# Mutations in a minibinder against a DUF3168 domain-containing protein

The target is a DUF3168 domain-containing protein, or possibly one domain of it. The modelled site combines helical segments near its N-terminus with neighboring loops, and presents small polar side chains, exposed backbone and several charged residues.

Target sequence: MAKTSKQIQGDVYRLLKNSTLSSMISGDVYRGDGKTSNRPRDSRKEDAVVIFTSGLSGDIQTGVVTVNIYVPDVDPYDNGVFVEDGQRAEEIERLANDWVNSLTADKSCYKFRLQQTIYTEAEPDINQHFIVVKLHYEFFGSDDAPLNIK

The starting design is a helical minibinder of 94 residues: NNPESLEEIAEDLLEVLDVLMEENGESEEDIEKIVILHFRKILARARYYIREHGSKESEEKVVELILKELEKRATPEQKKIIKKVKELSREYYQ

Backbone model:
């Protein structure tokens, strides 16, 4: 039984909301479409945005969900020049990697793994950077199957 | 620049707690998971509060203040979890 993009996005959203990673960032988890999201434009919290990126139908549905985790830039010399908070970005990359590894250990109708190495990208218009997690999924079940990841 | 108050932080943390309670069961193992995750979120928000306010207060003190605000606002069901979070906080700062 196939799931739609919104159902898969919702499943990943709930997995992230119930994760150690989400518990260790200052902000909240939002859904987005890659161009827009419910994340407040003026947020200076470390927020996560869950984006359905791609999916193929079939007996086993496969695809990518992207999670972007925002980290505000810092002004270390108090001179109006904002730069990446490299230490915090490195820490959040590690937490995100741990999260993905925790998903591959759980029993569920999903199998998850990294599609790509986790990396940090600039969002200069808002003086922030974001960690990019490209989560590859394989779905092996009914669209009414309960999430069973703890 | 409008830093959040402890009251606003507490309100958001109760919403986080509701999600954790909804997404988990009621077993002792599930309750322990909820307690640990909620405490970690409190820590994250305490650190954010200190950074945004330029506060000189210790992390432990800010966590204590947040827990007091949570208790004021919590439902009876939420209070059961918050009591365990307070125990974890005392253990963490020993």
């Amino acid at each position: 039984m196939a799931k739609t993009s919104k159902q898969i996005q919702g499943d990943v959203y709930r997995l992230l909301k119930n994760s150690t990673l989400s518990s260790m960032i200052s902000g909240d988890v939002y859904r987005g479409d890659g161009k827009t999201s419910n994340r407040p434009r003026d947020s200076r919290k470390e927020d996560a945005v869950v984006i359905f990126t791609s999916g193929l139908s079939g007996d086993i549905q496969t695809g990518v969900v992207t999670v972007n985790i925002y980290v505000p830039d810092v002004d270390p010399y108090d001179n109006g020049v904002f730069v990446e908070d490299g230490q915090r970005a490195e820490e959040i990359e590690r937490l995100a990697n741990d999260w993905v590894n925790s998903l591959t250990a759980d029993k569920s109708c999903y199998k998850f793994r990294l599609q790509q190495t986790i990396y940090t990208e600039a969002e200069p218009d808002i003086n922030q950077h974001f960690i990019v997690v490209k989560l590859h999924y394989e779905f092996f079940g009914s669209d009414d199957a309960p999430l069973n990841i703890k | 620049n409008n830093p959040e108050s402890l009251e606003e932080i507490a309100e958001d943390l109760l919403e986080v707690l509701d999600v954790l309670m909804e997404e988990n069961g009621e077993s002792e193992e599930d309750i322990e998971k909820i307690v640990i995750l909620h405490f970690r979120k409190i820590l994250a928000r305490a650190r954010y509060y200190i950074r945004e306010h330029g506060s000189k207060e210790s992390e432990e003190k800010v966590v204590e203040l947040i827990l007091k605000e949570l208790e004021k606002r919590a439902t009876p069901e939420q209070k059961k979890i918050i009591k365990k979070v307070k125990e974890l906080s005392r253990e963490y700062y020993q």

All structures and binding effects are computed, so experiments might show something different. Each candidate is made from the running best, initially the starting design, and compared with it.

Candidate 1. For L37D with R51Q, predicted affinity is sharply down. In binder helix 2, L37 rests against target T20 and S23, while R51 only grazes target V74 and D85. The variant cannot be placed reliably on the target. A charge at a packing position is a plausible cause, but the two mutations are not separated.

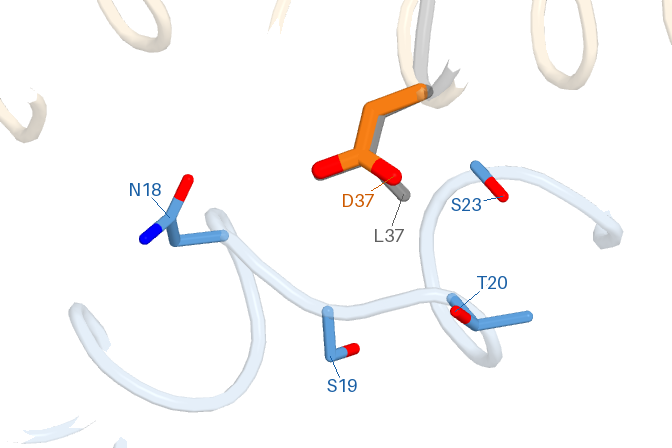
L37D overlaid on the earlier pose near target N18, S19, T20 and S23, with the old side chain gray, the new one orange and target residues blue. These views use one predicted model apiece and draw its polar contacts as dashes; a bond that most other predictions lack is treated as absent in the text.

Candidate 2. For N24Y, the computed verdict on binding is strongly unfavorable. N24, in a binder loop, hydrogen-bonds to target N18, and with tyrosine no dependable binding mode emerges. The bulky ring probably cannot reproduce the geometry of the short amide.

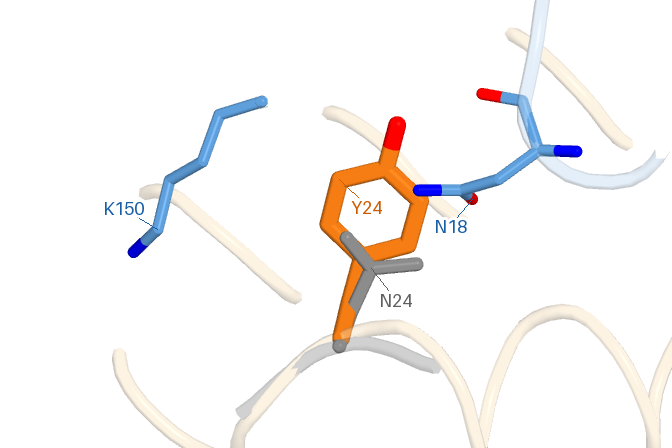
N24Y overlaid on the earlier pose, with target N18 and K150.

Candidate 3. With D30T, the binder is predicted to hold the target far less tightly. D30 in binder helix 2 has no persistent target contact, yet the variant's placement becomes uncertain. The contacts do not explain this result.

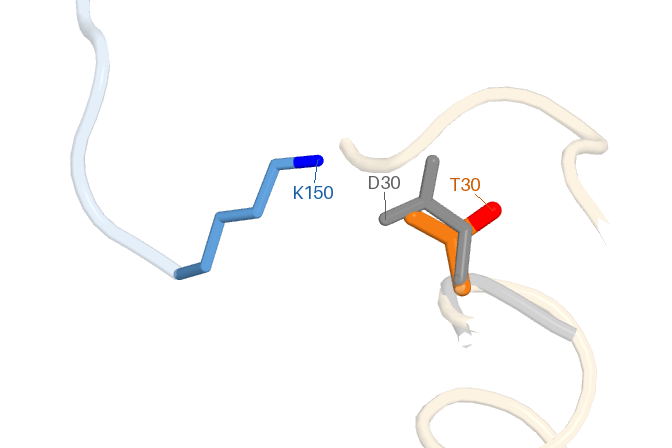
D30T overlaid on the earlier pose, with target K150.

Candidate 4. K33T with R40V greatly weakens modelled binding. In binder helix 2, K33 only brushes target N18 and I149, whereas R40 hydrogen-bonds to target T20 and lies against S23. No reliable complex results. Both new residues are β-branched and may strain the helix, though neither can be blamed alone.

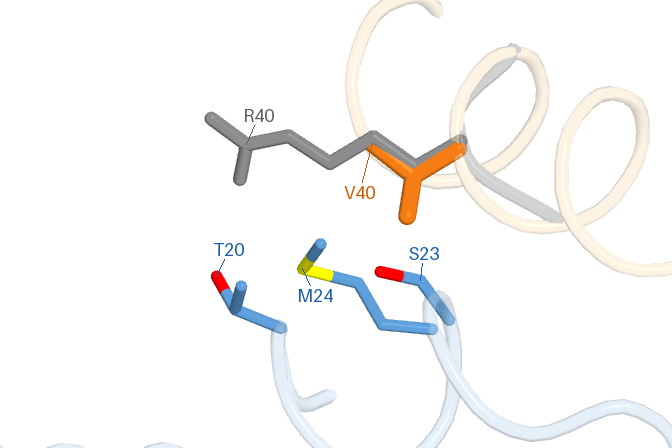
R40V overlaid on the earlier pose, with target T20, S23 and M24.

Candidate 5. R45Y with Y48D is expected to weaken the complex severely. Binder R45 touches target S26 and hydrogen-bonds to its backbone, despite lying near the like-charged target K45. Binder Y48, a turn further along helix 2, leans on target S26 and K45. The variant has no well-defined position, suggesting that any relief of repulsion fails to repay the disturbed contacts.

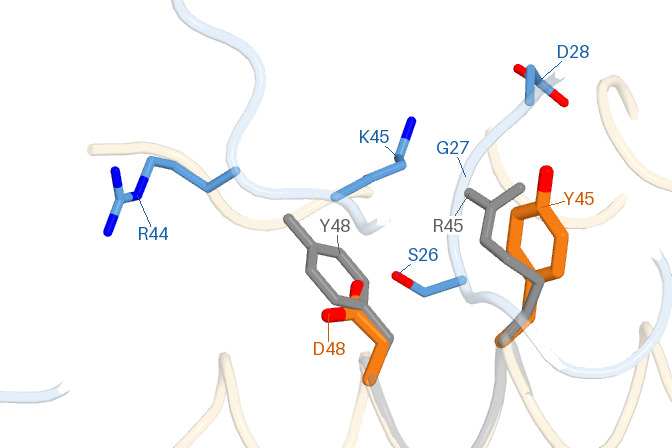
R45Y and Y48D overlaid on the earlier pose, with target S26, G27, D28, R44 and K45.

Candidate 6. Evaluated together, N24Y and K33L hurt predicted binding badly. The pair replaces the amide that bonds to target N18 and a lysine at the edge of the interface, leaving the docking uncertain. Leucine at binder position 33 evidently does not rescue N24Y.

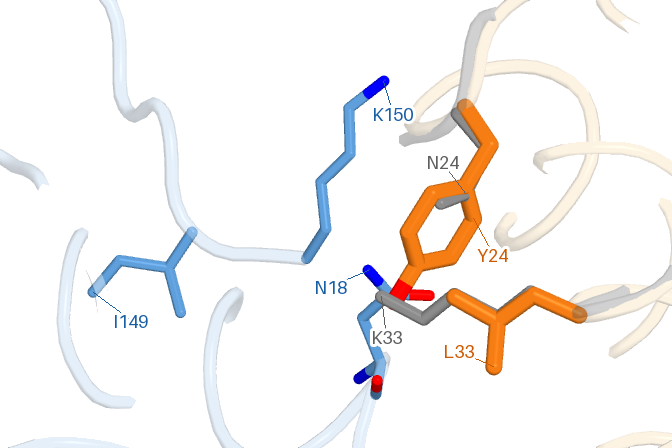
N24Y and K33L overlaid on the earlier pose, with target N18, I149 and K150.

Candidate 7. For N24K, predicted affinity drops steeply. Lysine can donate hydrogen bonds, but it is longer than asparagine and charged, and the variant finds no convincing fit. Taken with the tyrosine result, this suggests that target N18 is best served by a compact, neutral partner.

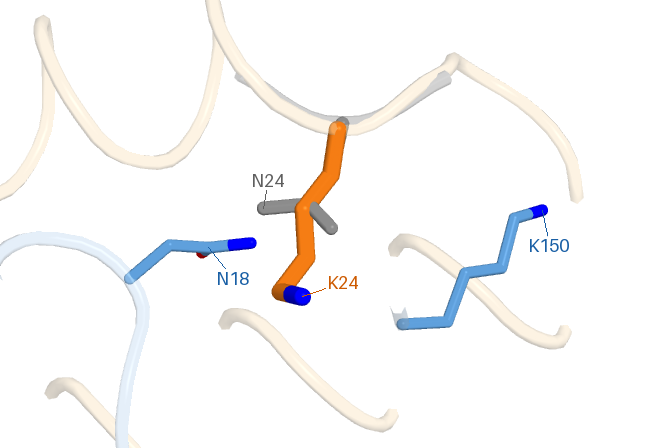
N24K overlaid on the earlier pose, with target N18 and K150.

Candidate 8. For V19F with R40L, the computed verdict on binding is favorable. In binder helix 1, V19 touches target K17, and the larger F19 reaches N18 as well. In helix 2, L40 gives up the arginine's hydrogen bond to target T20 but keeps contact with S23 and adds M24.

Elsewhere, binder D12 gains a salt bridge to target K45, binder L37 a backbone hydrogen bond to target S23, and binder A44 contact with target I25. Binder E23 loses its packing against target R14. Broader nonpolar contact may explain the gain, though neither mutation is tested alone. Both are carried forward in the new running best.

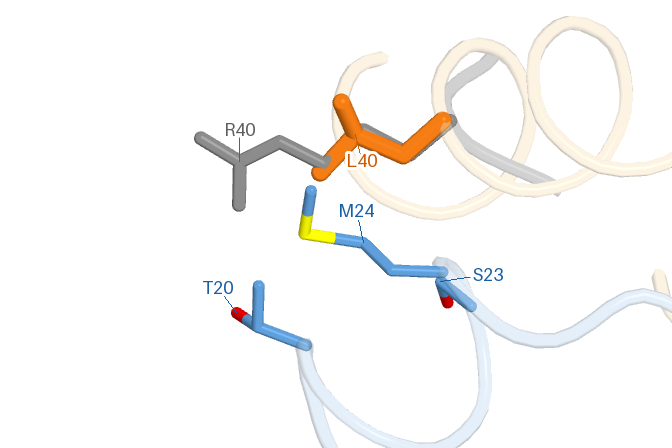
R40L with target T20, S23 and M24.

Candidate 9. With E23K, the binder is predicted to hold the target much more weakly. E23 in binder helix 1 now only skims target R14 and N18, yet the lysine variant cannot be docked with confidence. Repulsion from the positive target R14 is a reasonable inference.

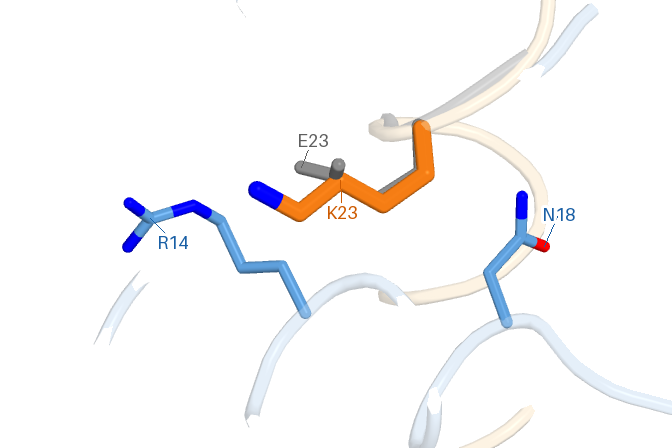
E23K overlaid on the earlier pose, with target R14 and N18.

Candidate 10. K61E improves modelled binding. Neither residue at this position in binder helix 3 makes lasting contact with the target. The model also loses the salt bridge from binder D12 to target K45, the contact of binder A44 with target I25, and a hydrogen bond from binder Y48 to the backbone of target R44. These changes do not explain the improvement. K61E joins the running best.

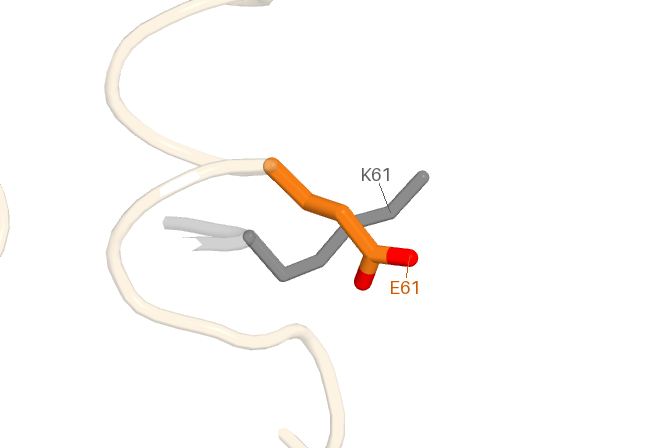
K61E, with no target residue close enough to be drawn.

Candidate 11. D30L is expected to weaken the complex greatly. Binder D30 still has no stable partner on the target, and leucine, like threonine, leaves the binding mode unresolved. The aspartate may matter to the binder's own helix or overall charge, but the contacts give no answer.

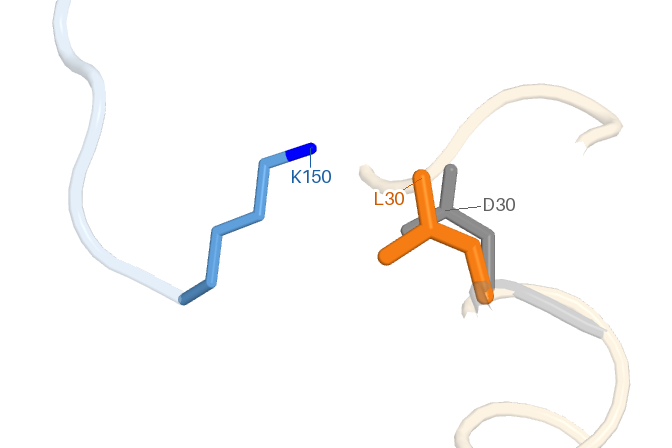
D30L overlaid on the earlier pose, with target K150.

Candidate 12. On evaluation, Y48G hurts predicted binding badly. The tyrosine lies against target S26 and K45, whereas glycine scarcely reaches S26. Binder A44 regains contact with target I25, but lost packing and a more flexible helix probably outweigh this.

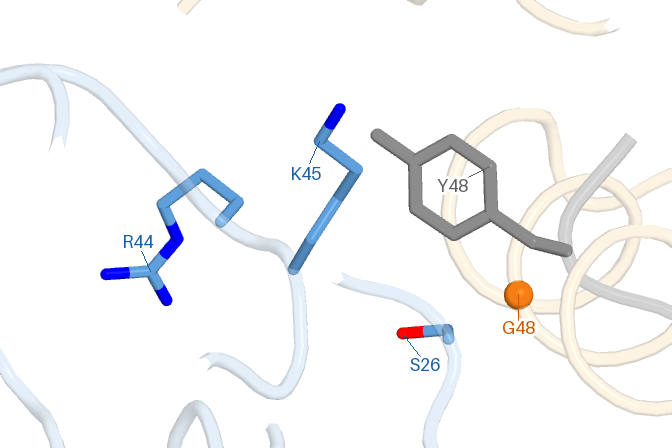
Y48G with target S26, R44 and K45.

Candidate 13. For Y48E, predicted affinity is far lower. Glutamate retains contact with target S26 and K45 but forms no salt bridge with the lysine. Reaching these residues appears insufficient, perhaps because a partly buried carboxylate sheds water without gaining a bond.

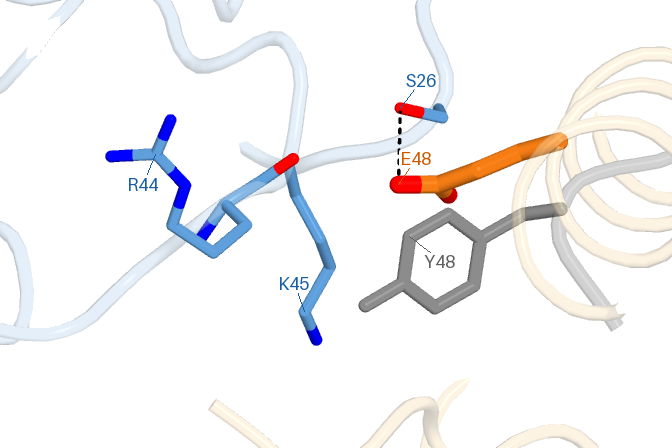
Y48E with target S26, R44 and K45.

Candidate 14. For K33E with Y48F, the computed verdict on binding is strongly unfavorable. Binder position 33 loses its faint contact with target N18. Binder F48 keeps the packing against target S26 and K45 and adds R44, while binder E4 gains packing against target K45. The extra contacts do not account for the decline, which could reflect the charge reversal, the missing hydroxyl or both.

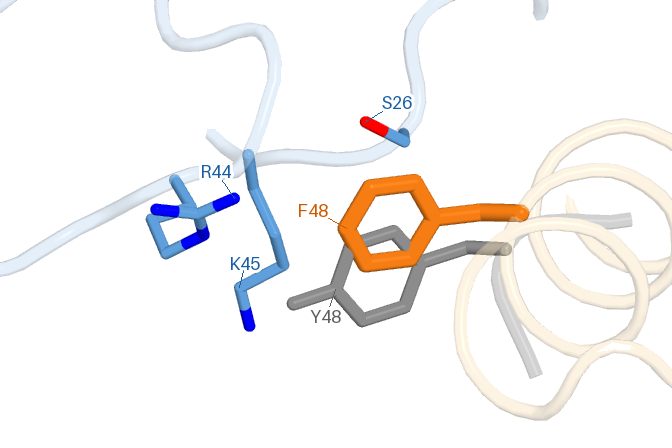
Y48F with target S26, R44 and K45.

Candidate 15. With Y48Q, the binder is predicted to hold the target more tightly. Glutamine preserves the packing against target S26 and K45 and adds hydrogen bonds to S26 and the backbone of R44. The contrast with the similarly sized glutamate suggests that these loops favor a neutral group able to donate hydrogen bonds. Y48Q joins the running best.

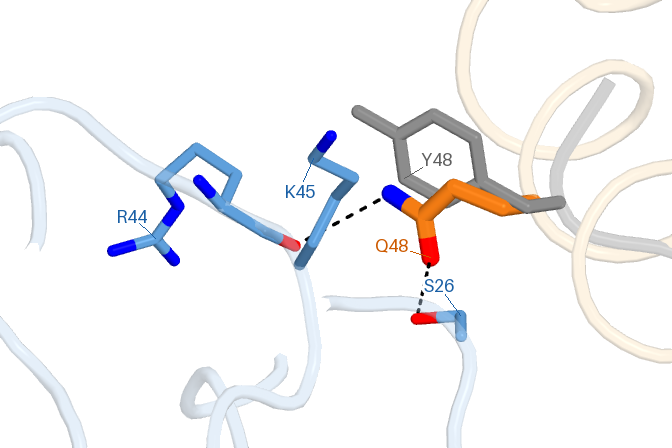
Y48Q with target S26, R44 and K45.

Candidate 16. L20Q with K41W greatly weakens modelled binding. L20 in binder helix 1 rests on target N18. K41 in helix 2 hydrogen-bonds to the backbone of target S22, I25 and G27, and meets S23 through packing and a main-chain hydrogen bond. The variant has no trustworthy placement. Tryptophan probably cannot replace an ammonium group that serves several carbonyls, although L20Q may also contribute.

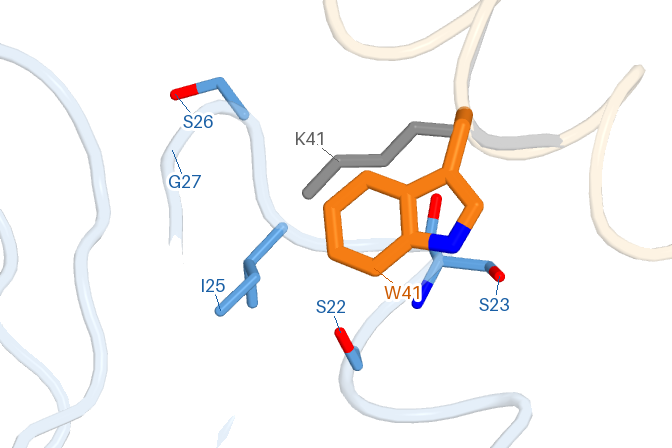
K41W overlaid on the earlier pose, with target S22, S23, I25, S26 and G27.

Candidate 17. N24Y, applied to the current running best, is expected to weaken the complex severely. Binder N24 still hydrogen-bonds to target N18, and tyrosine again leaves the docking uncertain. The accumulated mutations apparently do not make this asparagine dispensable.

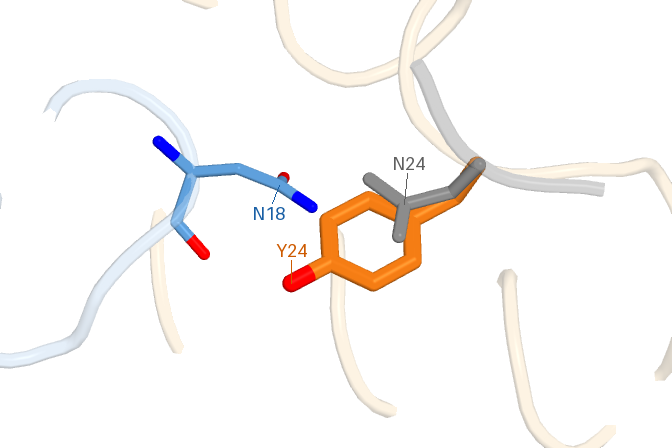
N24Y overlaid on the earlier pose, with target N18.

The overall best is candidate 15, which carries V19F, R40L, Y48Q and K61E. Its predicted binding is far better than that of the starting design, and its interface is modelled with confidence.

Final sequence: NNPESLEEIAEDLLEVLDFLMEENGESEEDIEKIVILHFLKILARARQYIREHGSKESEEEVVELILKELEKRATPEQKKIIKKVKELSREYYQ

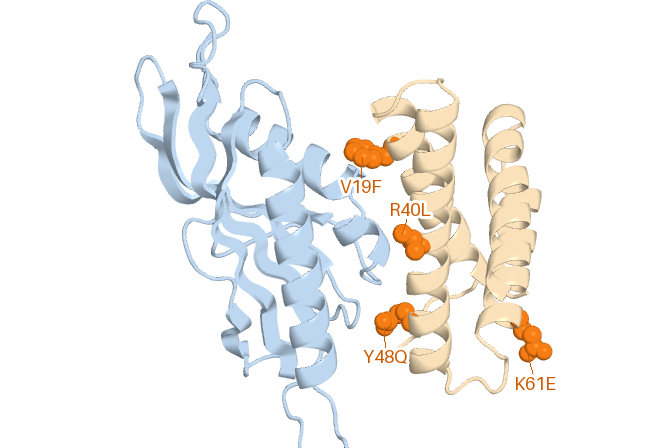
The whole final complex, with the target pale blue, the binder pale orange and side chains that differ from the start as orange spheres.

The predictions favor a binder whose first helix and following loop cover target R14, K17 and N18. Binder F19 and L20 supply nonpolar packing, the acidic E23 forms a salt bridge with target R14, and the short amide of N24 bonds to target N18.

Along binder helix 2, they favor leucines at 37 and 40 against target T20, S23 and M24. Binder K41 and R45 provide long hydrogen-bond donors for the exposed target backbone between S22 and G27. A neutral amide at binder position 48 suits target S26 and R44, and the acidic binder E4 pairs with target K45. Acidic residues are also preferred at binder positions 30 and 61, for reasons the contacts do not reveal.

The binder changes to avoid are tyrosine or lysine at 24, lysine at 23, threonine or leucine at 30, and glycine or glutamate at 48. L37D, R40V, K41W and R45Y also warrant caution, although each is tested only alongside another mutation.